The binder covers a largely hydrophobic surface, formed by helices and neighbouring loops, on the DNA repair protein RadC from Pasteurellaceae. The target sequence may represent just one domain of the protein.

Target: MCNFLTSSENLVLEQALLLLEKIMEQHPSYGDTPQFSNPEIVRDYLRMKIATDDRENFVVLFLDNQHKLISSEVLFQGTFNTSAVYPREIIKRALELNAGALILAHNHPSGKSTPSEADKNITFKIKQAAELFDIRVLDHFVVTLKDTFSFVENFIL

Starting minibinder, 90 residues: SREAKREYIKAIKKYYRKAKKAAKDPSKQERFLKNSKGDLIALLKGVKSVEPDKRLDVIFKILLVAFLIIQGNFEEAAEELKKIIEILEA

Predicted structure:
């Protein structure tokens, strides 16, 4: 039917083009080892991916033992401010992908980036389960439109 | 239009073949990376040729490809490009 982008689609596209520039600028021309865990770019990526959704989305970034990205997957979605997150499913996917490390993220549609006690509890359960298989949980980001809360930077992990 | 979508799929398939070649032949990797910024920009700008309900998924997969190639994960990048092709041909 129509090959035109809506106004909201144009905004996402402009943001994606800006983020692509930032990503490609990280290319190691000399001496540097690129890492997916560059905090600013990872936060920008996660905000674009899930911050605008009115549902809670739980994303797992699966990394190898050198912390290179293997896959970025939305594993759980909630409705009406609920979500169910099961460590068994996360570990199952990590083993299928041969991941050695994980970065967790989810959005709060409310706009409040502070993690709840339930967020902290599930993070520790995932960490405990992953450690049994020598898989490290490197961080957990709570994402809103305006900011991103890091568990590590806030001494929760 | 269907013709615009077919040309977009051809462009993705061409880039996919470059990524696969870079995955198999390290001597091609530096040139592939050097040309990839322009190629990925063009693929992002071509998203208007995609059905509206698939556009965001394609955009985020292209961004994931960018992350993968700068890390040297060319095989994984090729697999992600293959997923885009499958989405568009479904």
């Amino acid at each position: 039917m129509c090959n035109f982008l809506t106004s909201s689609e144009n905004l996402v596209l402009e943001q994606a083009l800006l983020l692509l520039e930032k990503i490609m600028e990280q290319h190691p021309s000399y001496g540097d080892t690129p890492q997916f865990s560059n905090p600013e770019i990872v936060r920008d990526y996660l905000r674009m991916k899930i911050a605008t959704d009115d549902r809670e989305n739980f994303v797992v970034l699966f990394l190898d033992n050198q912390h290179k990205l293997i896959s970025s997957e939305v594993l759980f979605q909630g409705t009406f401010n609920t979500s169910a997150v099961y460590p068994r499913e996360i570990i199952k996917r990590a083993l299928e992908l041969n991941a050695g490390a994980l970065i967790l993220a989810h959005n709060h549609p409310s706009g409040k980036s502070t993690p709840s006690e339930a967020d902290k509890n599930i993070t520790f359960k995932i960490k405990q389960a992953a450690e049994l298989f020598d898989i490290r949980v490197l961080d957990h980001f709570v994402v809103t439109l305006k900011d991103t809360f890091s568990f590590v930077e806030n001494f929760i992990l | 239009s269907r013709e615009a979508k077919r040309e977009y799929i051809k462009a993705i398939k061409k880039y996919y073949r470059k990524a696969k070649k870079a995955a198999k032949d390290p001597s091609k990797q530096e040139r592939f990376l050097k040309n990839s910024k322009g190629d990925l920009i063009a693929l992002l700008k071509g998203v208007k040729s995609v059905e509206p309900d698939k556009r965001l998924d394609v955009i985020f997969k292209i961004l994931l490809v960018a992350f993968l190639i700068i890390q040297g994960n060319f095989e994984e990048a090729a697999e992600e490009l293959k997923k885009i092709i499958e989405i568009l041909e479904a």

All structures and binding outcomes here are computed predictions, and none comes from an experiment. The binder meets the target mainly through its second and third helices. Each mutant is made from the working design, the best so far, and every edit is to a binder residue.

## Mutant 1

What happens with I41->T/Q71->F, which shrinks a side chain in helix 2 and adds a ring at the end of helix 3?

Result: A predicted gain, and both edits enter the working design. Binder Q71 hydrogen-bonds with target K68 and L69, whereas F71, in a shifted pose, lies against target F36, Y45 and L69. Binder T41 only grazes target L17 and L20, where isoleucine rests. The ring plausibly suits its aromatic, nonpolar surroundings, although neither edit is tested alone.

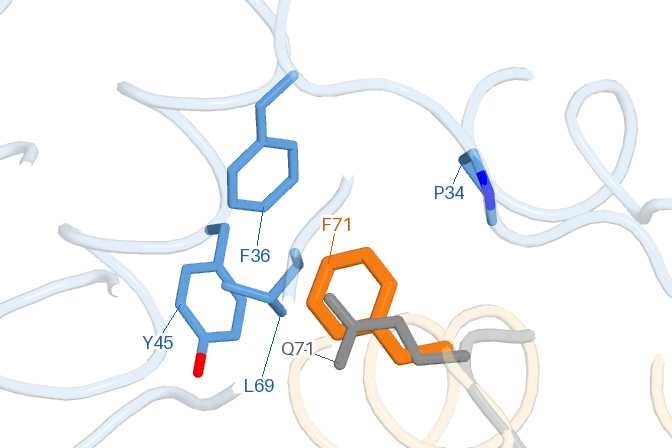
Q71->F near target P34, F36, Y45 and L69, with the old binder laid onto the new pose, the old side chain gray, the new one orange and target residues blue. In every panel, a dashed line is a polar contact in that particular model; the description keeps to bonds found in a majority of the models.

## Mutant 2

Does it matter if I70->V removes one carbon in helix 3?

Result: The edit brings a predicted loss. Valine keeps isoleucine's contacts with target I23, M24 and Q26 and exchanges H27 for P34. The smaller side chain may cover this partly hydrophobic patch less fully.

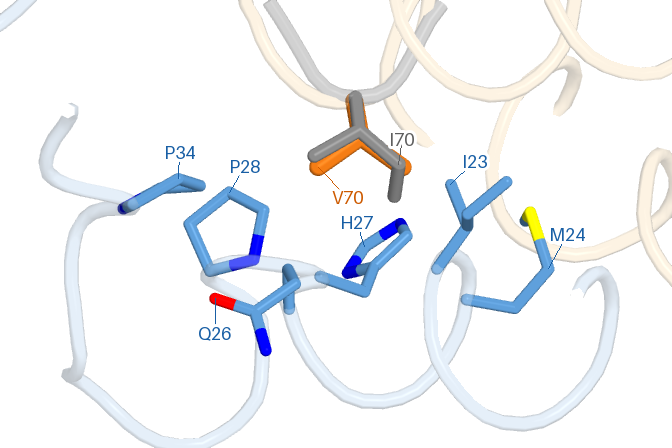
I70->V beside target I23, M24, Q26, H27 and P34.

## Mutant 3

How does F67->L, an aliphatic side chain for a ring in helix 3, fare?

Result: It is a predicted loss, so F67 stays. Leucine still meets target I23, Y45 and M48 but no longer reaches D44, and binder F71 slips off target Y45. The broad ring probably fills the space between the target's helices better.

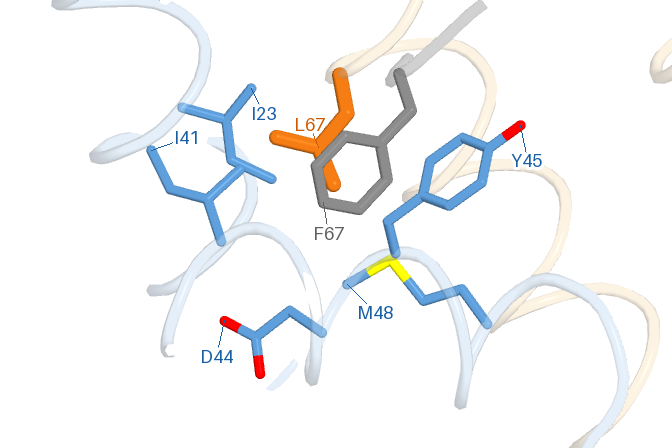
F67->L among target I23, I41, D44, Y45 and M48.

## Mutant 4

What does I59->P do within helix 3?

Result: A predicted loss follows. Isoleucine only brushes target V12 and A16, and proline makes no lasting target contact. With so little contact at stake, the likelier cause is a disturbed helix, since proline cannot donate a backbone hydrogen bond.

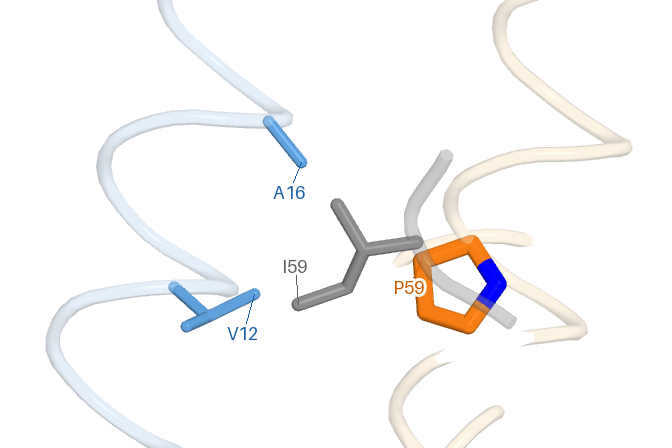
I59->P opposite target V12 and A16.

## Mutant 5

What if K37->Y/F71->V adds a ring to helix 2 and takes one from helix 3?

Result: The predicted loss is large. Binder Y37 touches target L20, E21 and M24 but cannot form lysine's salt bridge with E21. Binder V71 meets target T33 and P34 in place of F36, Y45 and L69. Either the missing charge pair or the vacated aromatic patch could be responsible.

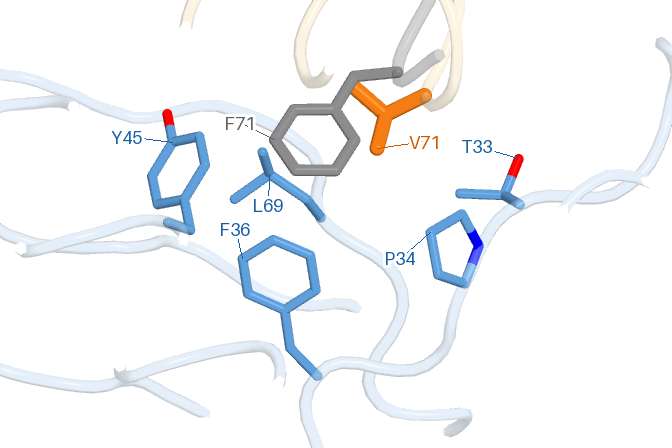
F71->V with target T33, P34, F36, Y45 and L69.

## Mutant 6

How does the design respond to L40->Y/I70->S, which puts a hydroxyl group on each contacting helix?

Result: It shows a predicted loss. Binder Y40 keeps leucine's contact with target L20 and adds M24. Binder S70 retains target H27 but gives up I23, M24 and Q26. This fits a need for hydrophobic bulk at position 70, as valine suggests, though the tyrosine may also contribute.

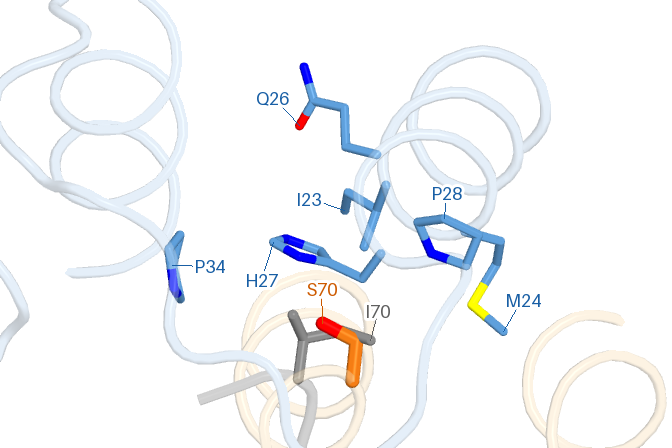
I70->S near target I23, M24, Q26 and H27.

## Mutant 7

What comes of D57->Y/F67->I, both in helix 3?

Result: Together they give a predicted loss. Binder position 57 only skims target T52 with either side chain. Binder I67 keeps target I23, D44 and Y45 but loses M48, while binder F71 leaves target Y45 and L69. Removing the ring at 67 is a plausible cause, given the result with leucine.

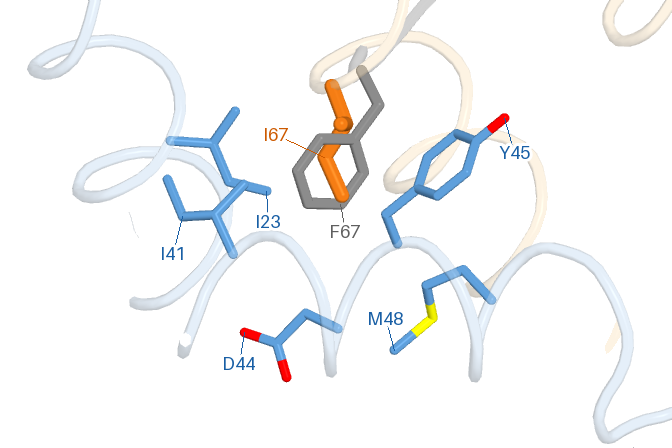
F67->I among target I23, I41, D44, Y45 and M48.

## Mutant 8

What difference does the added hydroxyl of F71->Y make?

Result: A predicted loss, and F71 remains. Tyrosine keeps target F36 and picks up P34, but leaves Y45 and L69. The polar tip may be hard to accommodate where phenylalanine sits, so being aromatic does not appear to be enough.

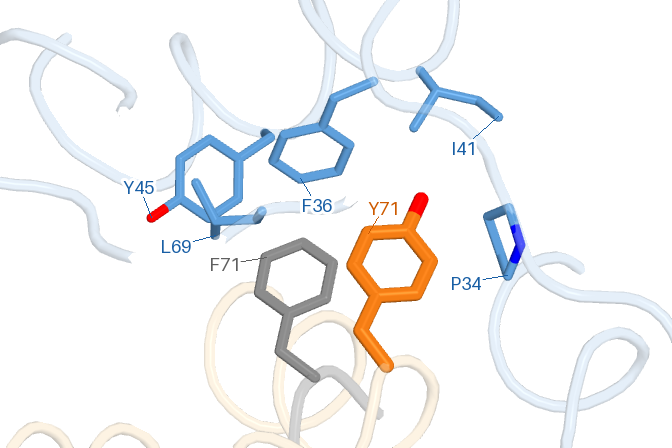
F71->Y beside target P34, F36, I41, Y45 and L69.

## Mutant 9

What happens when K37->I/L40->W places more nonpolar bulk on helix 2?

Result: This mutant suffers a large predicted loss. Binder I37 still touches target M24, but the salt bridge to target E21 is gone. Binder W40 spans target L20 and M24, where leucine meets only L20. The pose shifts, taking binder L44 off target A16 and binder K45 off target L17. Lost charge pairing and crowding by tryptophan are both possible causes.

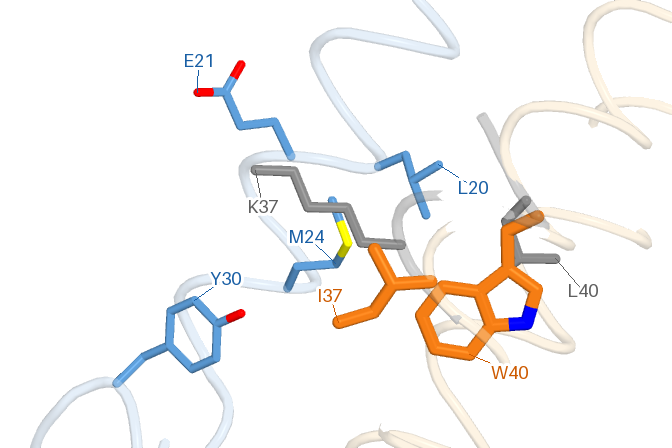
K37->I/L40->W facing target L20, E21, M24 and Y30.

## Mutant 10

How does F60->L, a smaller hydrophobic residue in helix 3, compare?

Result: The outcome is a predicted loss. Phenylalanine reaches target F4, R47, M48, T52 and L145, while leucine holds only M48. The ring seems to bridge parts of the target that leucine cannot span.

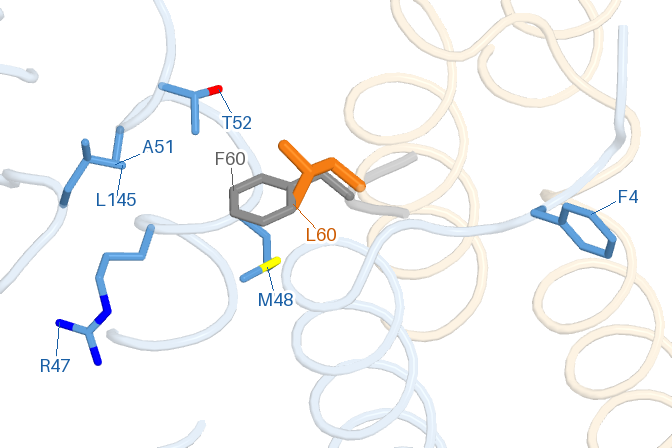
F60->L among target F4, R47, M48, T52 and L145.

## Mutant 11

What follows when K45->M removes a charge from helix 2 but keeps a long side chain?

Result: A large predicted loss. Both side chains lean on target L17, so the local contacts do not explain it. Elsewhere, binder F60 leaves target F4, and binder R55 gains target F4 and L5. The positive charge may matter, but no salt bridge shows this.

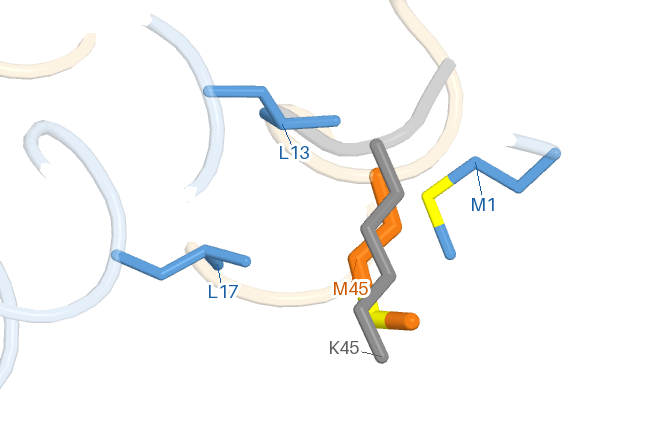
K45->M near target M1, L13 and L17.

## Mutant 12

What is the effect of R55->V/L64->I, which puts two beta-branched residues into helix 3?

Result: The pair produces a predicted loss. Binder V55 has no persistent target contact, whereas arginine forms a salt bridge with target E9. Binder I64 meets target Y45, M48 and K49, just as leucine does. The missing bridge is a likely contributor, though beta-branching also tends to destabilize helices.

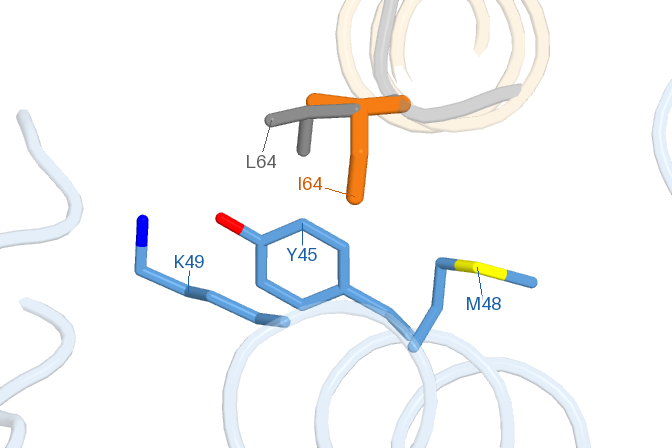
L64->I against target Y45, M48 and K49.

## Mutant 13

How does K28->L/L56->I fare, with one edit in helix 2 and one in helix 3?

Result: It yields a predicted gain, and both edits are carried forward. Binder position 28 has no stable target contact before or after. At position 56, leucine touches target F4, while isoleucine touches V12. A better nonpolar fit there or an indirect effect of L28 could account for the change.

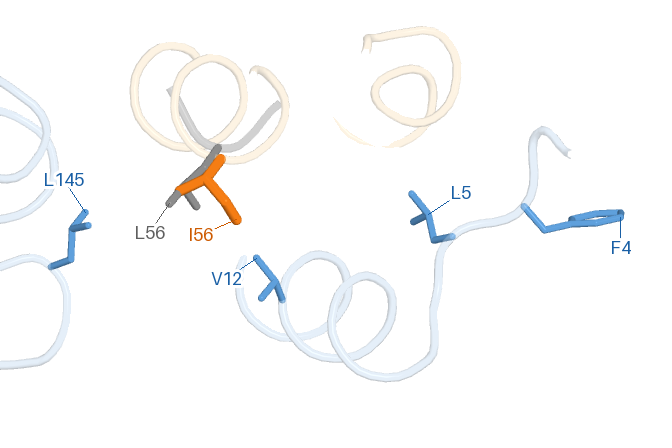
L56->I near target F4, L5, V12 and L145.

## Mutant 14

What about L64->M/F67->L, on neighbouring turns of helix 3?

Result: Against the new working design, this is a predicted loss. Binder M64 keeps target Y45 but trades M48 and K49 for L69 and S72. Binder L67 loses target D44 and M48, and binder F60 loses target T52 and L145. Flexible methionine apparently does not make up for the missing ring.

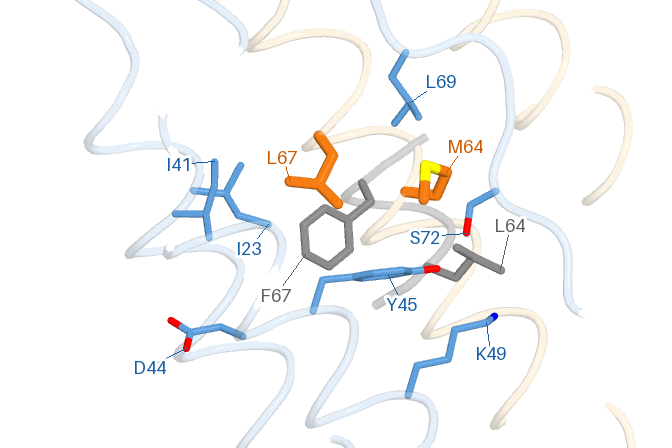
L64->M/F67->L with target I23, I41, D44, Y45, K49, L69 and S72.

## Mutant 15

What happens when D57->I makes an acidic position in helix 3 nonpolar?

Result: A predicted gain, and the edit is kept. Aspartate hydrogen-bonds to target T52, whereas isoleucine nestles against it. Threonine offers a methyl group as well as a hydroxyl, and a nonpolar partner may avoid the cost of stripping water from a charge. Shape may count too, since tyrosine here scarcely reaches T52.

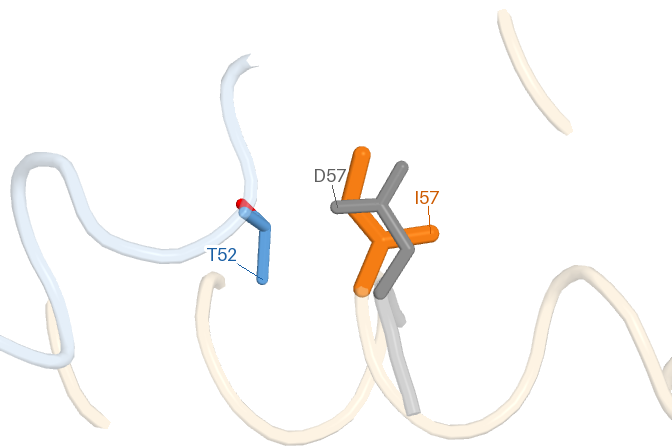
D57->I beside target T52.

## What the target wants

Mutant 15 is the best design overall, a large predicted gain over the start with a confidently modelled interface. It carries K28->L/I41->T/L56->I/D57->I/Q71->F.

Final design: SREAKREYIKAIKKYYRKAKKAAKDPSLQERFLKNSKGDLTALLKGVKSVEPDKRIIVIFKILLVAFLIIFGNFEEAAEELKKIIEILEA

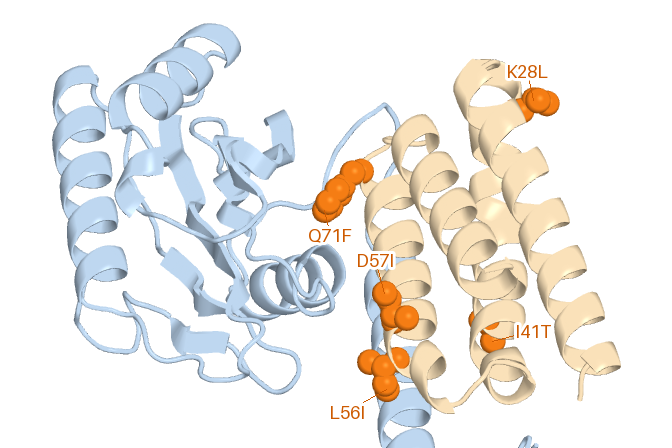
The whole final complex, with the target pale blue, the binder pale orange and side chains that differ from the start as orange spheres.

The predictions favor a hydrophobic face on binder helix 3, with phenylalanine at 60 against target M48, T52 and L145, at 67 between target I23 and Y45, and at 71 against target F36, Y45 and L69. They also favor isoleucine at 70, beside target I23 and M24, and at 57, beside target T52. Binder L40, L44, L63 and L64 complete the nonpolar surface, though none is tested alone.

Around this core, the predictions favor keeping binder K45 and, less certainly because they change only in paired edits, K37 and R55 opposite target E21 and E9. They argue against removing those charges, shrinking the rings or I70, adding a hydroxyl to F71, or putting proline inside helix 3.